# Fitting a helical minibinder to a Knr4/Smi1-like domain

An aspartate on a loop sits at the heart of this site, with more acidic residues, tyrosines and leucines nearby. The target is a bacterial Knr4/Smi1-like domain-containing protein, and the design is a 78-residue minibinder. Every structure and outcome here is computed, not measured.

Target: MPTPMSSLLEEVSRDHFPRPPATPEEIEEFEHRVGWPLDPDLRAFYLHCNGAELIKRLPNTPYRVLPLSKIVRARVAIYGEDDDQWGPASVYALCDVQDGNYVLVDVARQENDRYPLIDGYHEAWPDPKYCGSVANSFSEFLEQVLRTRRNLYWLGE

Starting binder: SDDDDDDVDENSEEGKAMRKEIEETIEKIKEFAKENGMDEDETLKFVNEKMKTTNNPAEILFAVESRRTRIRYIQRLQ

Folding the sequences together gives this model.
Amino acid sequence: MPTPMSSLLEEVSRDHFPRPPATPEEIEEFEHRVGWPLDPDLRAFYLHCNGAELIKRLPNTPYRVLPLSKIVRARVAIYGEDDDQWGPASVYALCDVQDGNYVLVDVARQENDRYPLIDGYHEAWPDPKYCGSVANSFSEFLEQVLRTRRNLYWLGE
Amino acid sequence: SDDDDDDVDENSEEGKAMRKEIEETIEKIKEFAKENGMDEDETLKFVNEKMKTTNNPAEILFAVESRRTRIRYIQRLQ
């Protein structure tokens, strides 16, 4: 049984470093800028906190979920150019994992109204051989981060 | 009247200690790369890019350790 998003968000506030909530106006402004709606998990997250730094392992926080204002297309985050040669326009950088890479969200696909998350390995993006699945939804990603408390959990270490 | 306490001289004890810490961090990274089969030039290029966003040695070392995790994973795929 998946953990309810409300329980995960309570844990973020209790044990991690959330930013202040996004206002509904900030969410609306974001959605106009990017042209896609936040899915229900992302919307609940950003209404709770406009980004967060997760898993404090002094001196670092390995997961930095970005505030709405910092979410840009993966190709811009990785290559600095908003050009189709650097990947699809439908993929956005969602979480900075602090080693030059990102967890990305792919808004061209959905299951149960949730966008999947993929690995934005900067040395290989957008090659799917090296840029695989991180989670099937943001709530799954958040649960895995909080449960495992392990950096880069999808890489099998 | 002169406020010498506000002047951070690069040749002061504080300036020399900062340079020494940076140099020690670079040497640690070179040793880490060697111990883990990572190319030194590529590792230092990565460090130079990371230093554009932080000058905290612990953050730099964390990023290098994360890069090792990535390299090991890529090797297992091949």

The binder docks mainly through helix 4. Its R70 forms salt bridges with that loop aspartate, target D99, and with D119 on a target strand. Earlier in the helix, binder A58 and F62 meet the target's P59–P62 loop. Further along, binder T69 and Y73 rest on target L152 and L155, while binder I74 and L77 cover the patch formed by target Y121 and Y130. Each round starts from the best design so far, the baseline.

## The ends of helix 4

Round 1 tries L77F, and the predicted interaction with the target suffers. Leucine rests against target Y130, whereas the phenylalanine variant cannot be placed with confidence. Pairing aromatic rings can be favorable, but this spot may suit leucine's shape better.

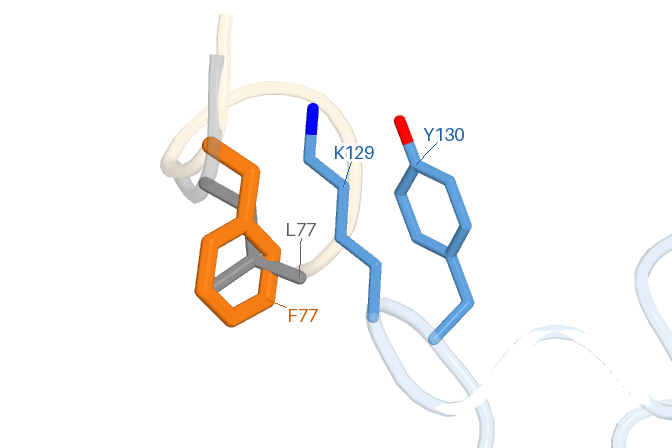
L77F beside target K129 and Y130, with the old side chain gray, the new one orange and target residues blue. Each close-up shows one of several predicted models, with close polar atoms joined by dashes; the description keeps to bonds found in a majority of the models.

Round 2 evaluates E59P, and the result is a looser predicted binder than the baseline. The glutamate only grazes target N60, yet the variant has no reliable docking. Proline restricts the backbone and may disturb the beginning of helix 4.

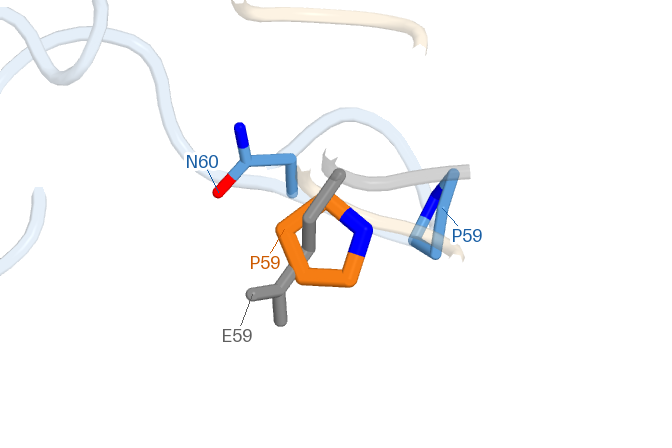
Binder E59P near target P59 and N60.

Round 3 compares A58L/E59G/I74F with the baseline, and the baseline is predicted to bind better. Binder A58 originally lies against target P59, and binder I74 against target Y121 and Y130. No dependable pose emerges for the variant. Extra bulk or glycine's flexibility could be responsible, but the effects cannot be separated.

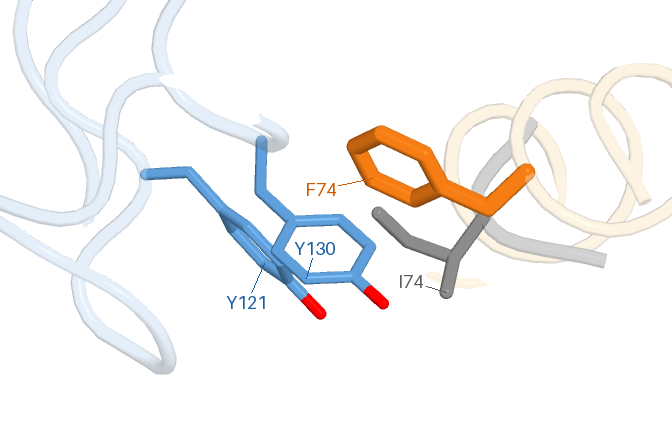
I74F with target Y121 and Y130.

## The acidic center and its rim

In round 4, A63N/R70I/Y73F makes predicted binding weaker. Binder A63 barely reaches target Q98 and D99, and binder Y73 leans on target L155. With no trustworthy pose to inspect, the removal of binder R70's salt bridges is only the leading suspect.

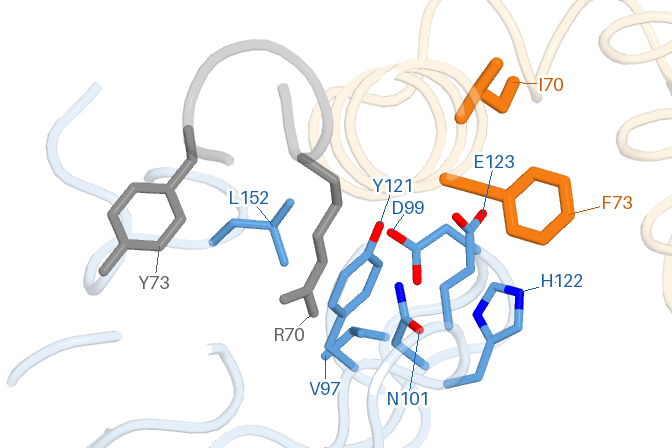
R70I and Y73F overlaid on the earlier pose, with target residues including D99, N101, Y121 and L152.

Round 5 takes R70L alone, and the modelled interaction suffers. Arginine pairs with target D99 and D119 while lying against N101, Y121 and L155. Leucine offers hydrocarbon surface without the reach or charge, which probably explains why no convincing complex appears.

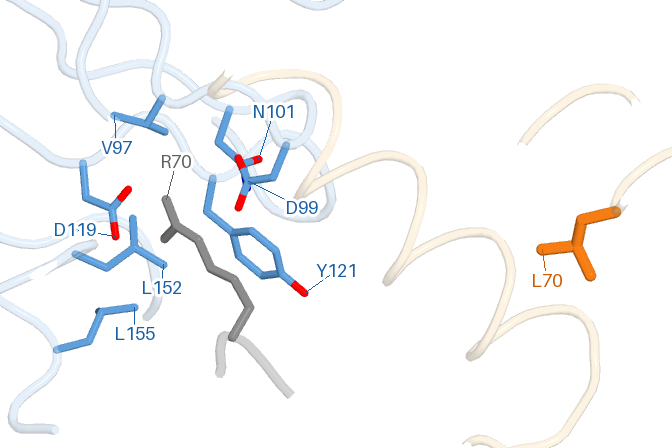
R70L overlaid on the earlier pose, with target residues including D99, D119, Y121 and L155.

Round 6 tests I71L, which yields a tighter predicted binder. Isoleucine has no steady target contact, whereas leucine brushes target Y121, and neighboring binder R70 gains packing against target L152. Leucine's greater preference for helices may help seat that arginine. I71L is carried forward.

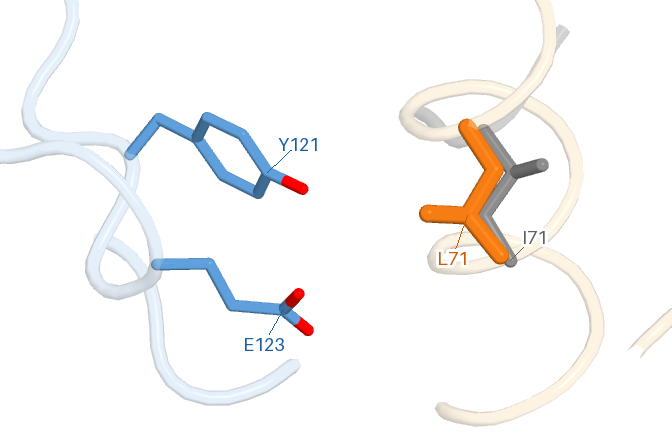
I71L near target Y121 and E123.

Round 7 sets Y73K against this baseline, and the prediction favors the baseline. Tyrosine lies against target L155, which lysine only skims. Binder T69 moves from target L152 to L155, binder F62 trades target P62 for T61, and binder F46 leaves target D99. A new contact between binder L77 and target K129 apparently does not compensate.

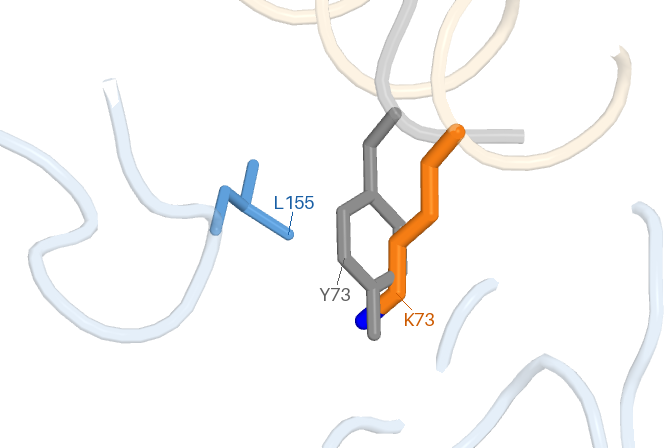
Y73K beside target L155.

## Along the binding face of helix 4

In round 8, L77P weakens computed binding. The leucine that covers target Y130 is gone, and the docking becomes uncertain. Proline is shorter and lacks a backbone NH, so it may also fray the helix end.

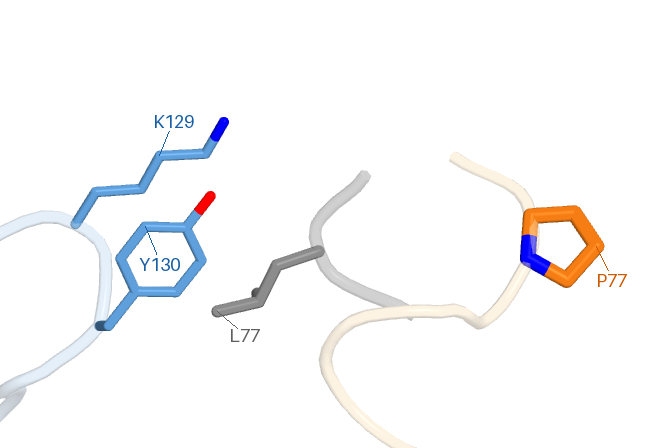
L77P overlaid on the earlier pose, with target K129 and Y130.

Round 9 introduces A63R, and the predicted interaction suffers. In this baseline the alanine sits against target D99. A positive charge looks attractive there, but the variant finds no reliable pose, suggesting too little room for arginine.

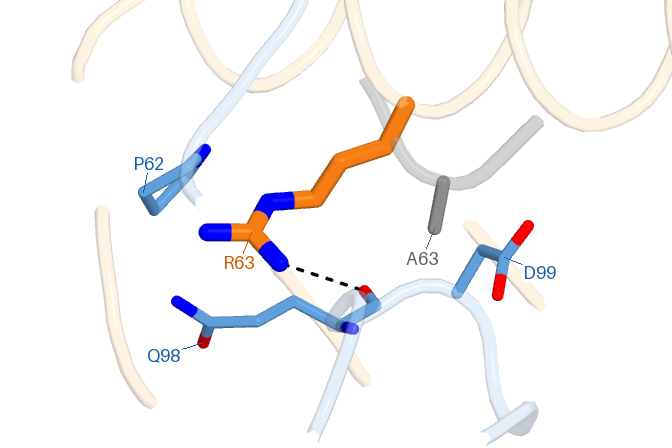
A63R with target P62, Q98 and D99.

Round 10 evaluates T69R, and the variant is expected to bind about as tightly as the baseline. Threonine rests on target L152, while arginine hydrogen-bonds to target N151 and to the backbone of N151, L152 and G156. However, it approaches the target's positive R150, and binder R70 loses its contact with target L152. Gains and costs may cancel, and the substitution is not kept.

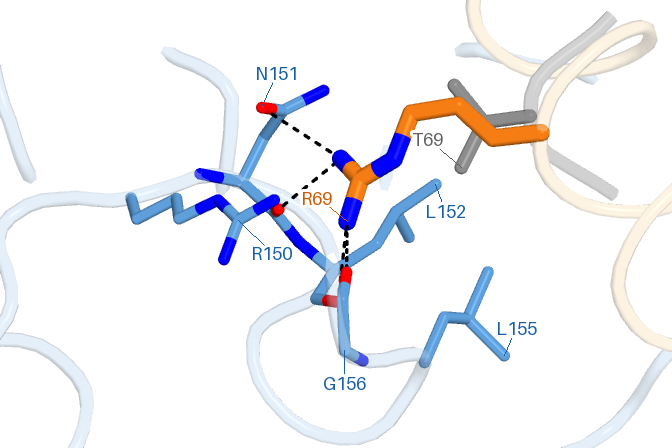
T69R among target R150, N151, L152, L155 and G156.

Round 11 revisits L77F, now alongside I71L, and the baseline is by far the better predicted binder. Replacing the leucine on target Y130 again leaves no credible docking, consistent with a poor fit for the larger ring.

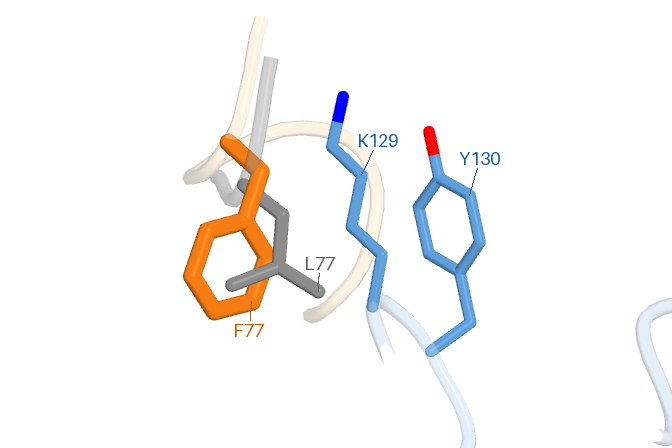
L77F next to target K129 and Y130.

In round 12, L77T makes modelled binding weaker. Threonine keeps no steady contact with the target, so it seems too short to replace leucine against target Y130.

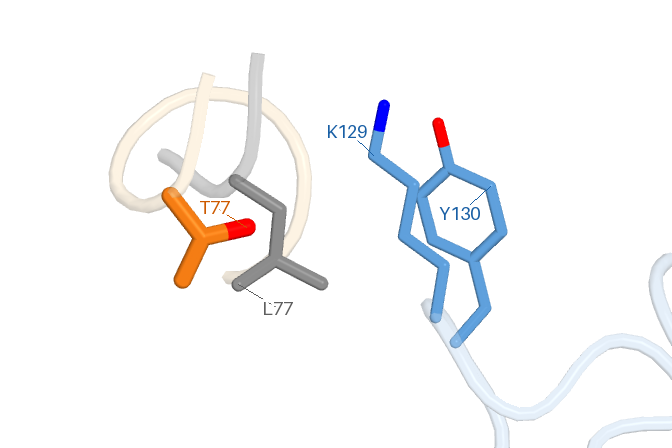
L77T with target K129 and Y130.

## The target's C-terminal segment

Round 13 combines S66M/T69R/Y73K, and the predicted interaction benefits greatly. Methionine gives up serine's hydrogen bond to target D99 but spans D99 and L152. Arginine again bonds to the backbone of target N151, L152 and G156, and lies against L155. Lysine also rests on target L155 and bonds to the backbone of W154. Elsewhere, binder F46 and A58 leave target D99 and P59 respectively, and binder F62 swaps target P62 for T61.

Alone, T69R is neutral and Y73K is unfavorable, so either methionine contributes heavily or the substitutions help one another. All three join the baseline.

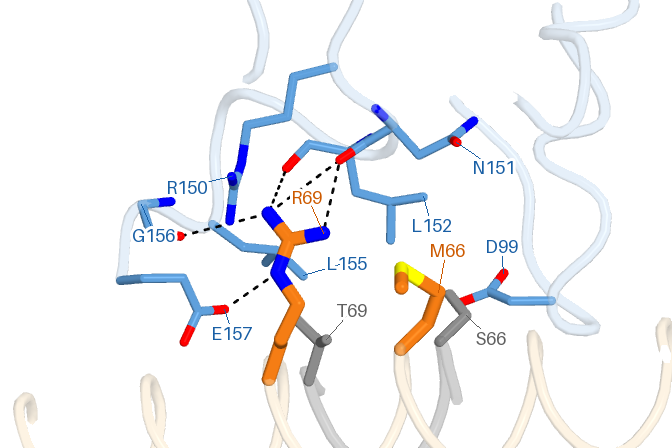
T69R and S66M with target residues including D99, N151, L152 and G156.

Round 14 tests R69D, giving a looser predicted binder. Aspartate removes the like-charge pairing with target R150 and bonds to N151, but arginine's backbone bonds disappear. The binder shifts, regaining contacts through its F46 and A58 while its F62 leaves target N151 and meets R57. Reaching the target backbone seems to matter more than complementing the nearby charge.

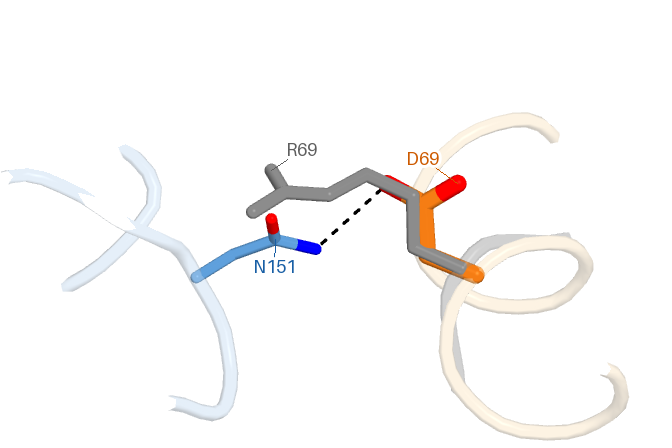
R69D beside target N151, with the old binder overlaid on the new pose.

Round 15 compares R69P with the baseline, and the baseline is predicted to bind far better. The variant has no dependable pose. Proline cannot donate arginine's hydrogen bonds to the target backbone, and it probably kinks helix 4 right beside binder R70.

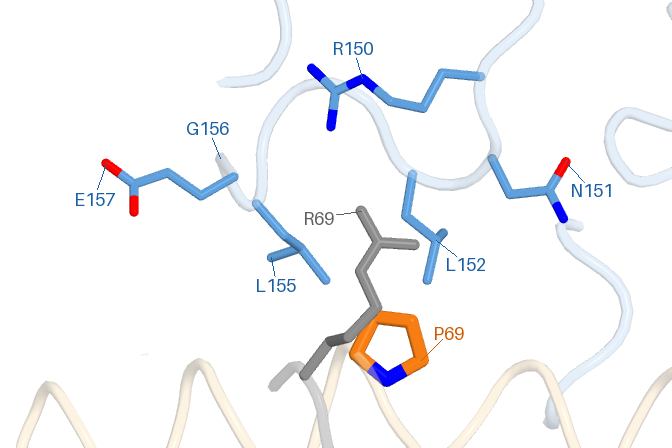
R69P with target R150, N151, L152 and L155–E157.

## The target's L58–P62 loop

In round 16, F62H makes predicted binding stronger. Phenylalanine lies against target T61, Q98, D99 and N151, whereas histidine settles on target P59 and N60 and hydrogen-bonds to N151. Binder K50 gains a bond to target T61, and binder N56 meets target L58. Binder F46 returns to target D99 as binder A63 and M66 leave it. A smaller ring that can hydrogen-bond plausibly suits these largely polar surroundings, and F62H is kept.

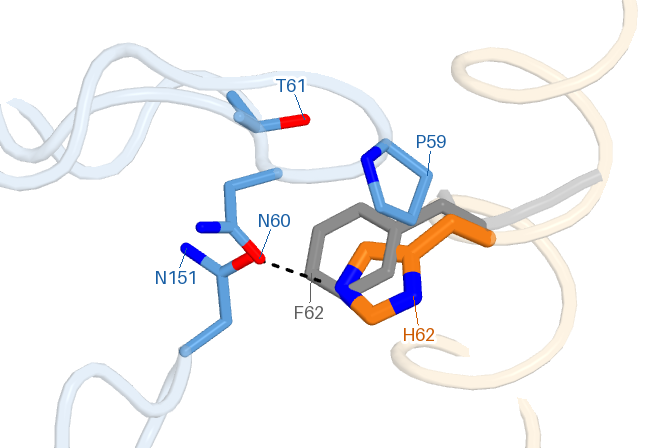
F62H with target P59, N60, T61 and N151, the old binder overlaid on the new pose.

Round 17 applies H62F/R69T/K73Y, and the computed interaction suffers badly. Phenylalanine contacts target N60, P62 and Q98 but lacks the bond to N151. Threonine loses the backbone bonds and only grazes target L152, while tyrosine maintains contact with target L155. The loss cannot be assigned to one reversal, but binder M66 and L71 are evidently not enough to match the baseline.

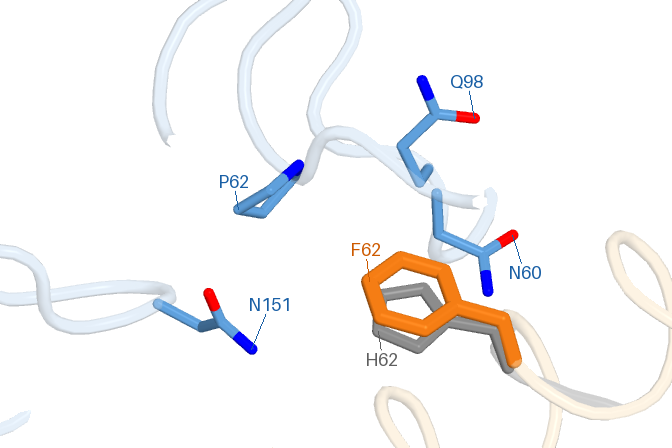
H62F with target N60, P62, Q98 and N151, the old binder overlaid on the new pose.

## The adjacent arginines of helix 4

Round 18 evaluates R70E, and the result is a far looser predicted binder. A negative side chain replaces the partner of target D99 and D119. No reliable complex emerges, most likely because repulsion takes the place of the salt bridges.

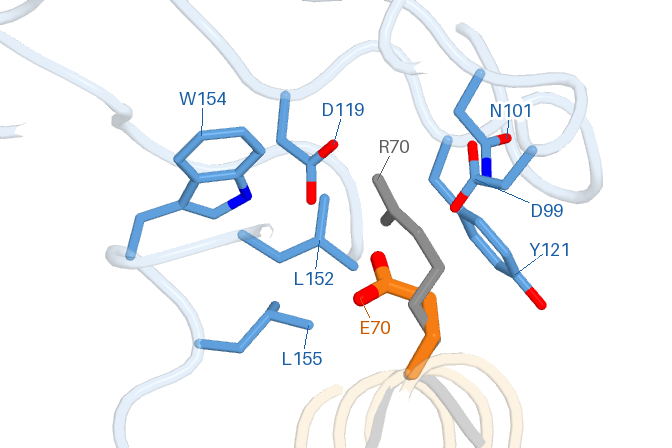
R70E overlaid on the earlier pose, with target residues including D99, D119, Y121 and L155.

Round 19 weighs R69N against the baseline, and the prediction strongly favors the baseline. Arginine bonds to the target backbone and lies along target L155 and E157, while the asparagine variant cannot be placed reliably. Asparagine can donate hydrogen bonds, but it is much shorter and is a poor helix former, either of which may hurt here.

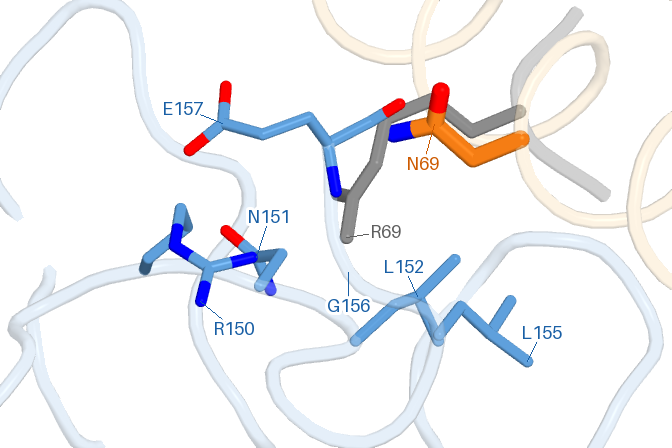
R69N among target R150, N151, L152 and L155–E157.

## What this target wants from a binder

The best design is F62H/S66M/T69R/I71L/Y73K. Its interface is modelled with confidence, and it is predicted to bind far better than the start.

Final binder: SDDDDDDVDENSEEGKAMRKEIEETIEKIKEFAKENGMDEDETLKFVNEKMKTTNNPAEILHAVEMRRRRLRKIQRLQ

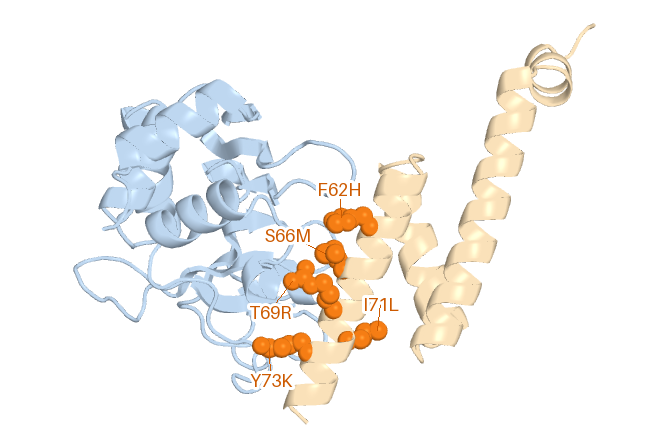
The final complex, with the target pale blue, the binder pale orange and side chains that differ from the start as orange spheres.

The predictions favor a helix anchored by arginine at binder position 70, reaching target D99 and D119. Beside it, they favor binder R69 bonding to the target's C-terminal backbone, accompanied by the long, flexible M66 and K73. That gain appears when the three arrive together, so a substitution that disappoints alone can be worth retrying in combination.

Toward the ends of the helix, the preferred binder residues are histidine at 62, bonding to target N151, and leucine at 77, against target Y130. Leucine also does better than isoleucine at binder position 71, on the rim. Binder I74 stays on target Y121 and Y130, though it is never varied alone.

The predictions argue against leucine or glutamate at binder position 70, arginine at 63, aspartate or asparagine at 69, and phenylalanine or threonine at 77. Proline fares poorly everywhere it is tried in helix 4.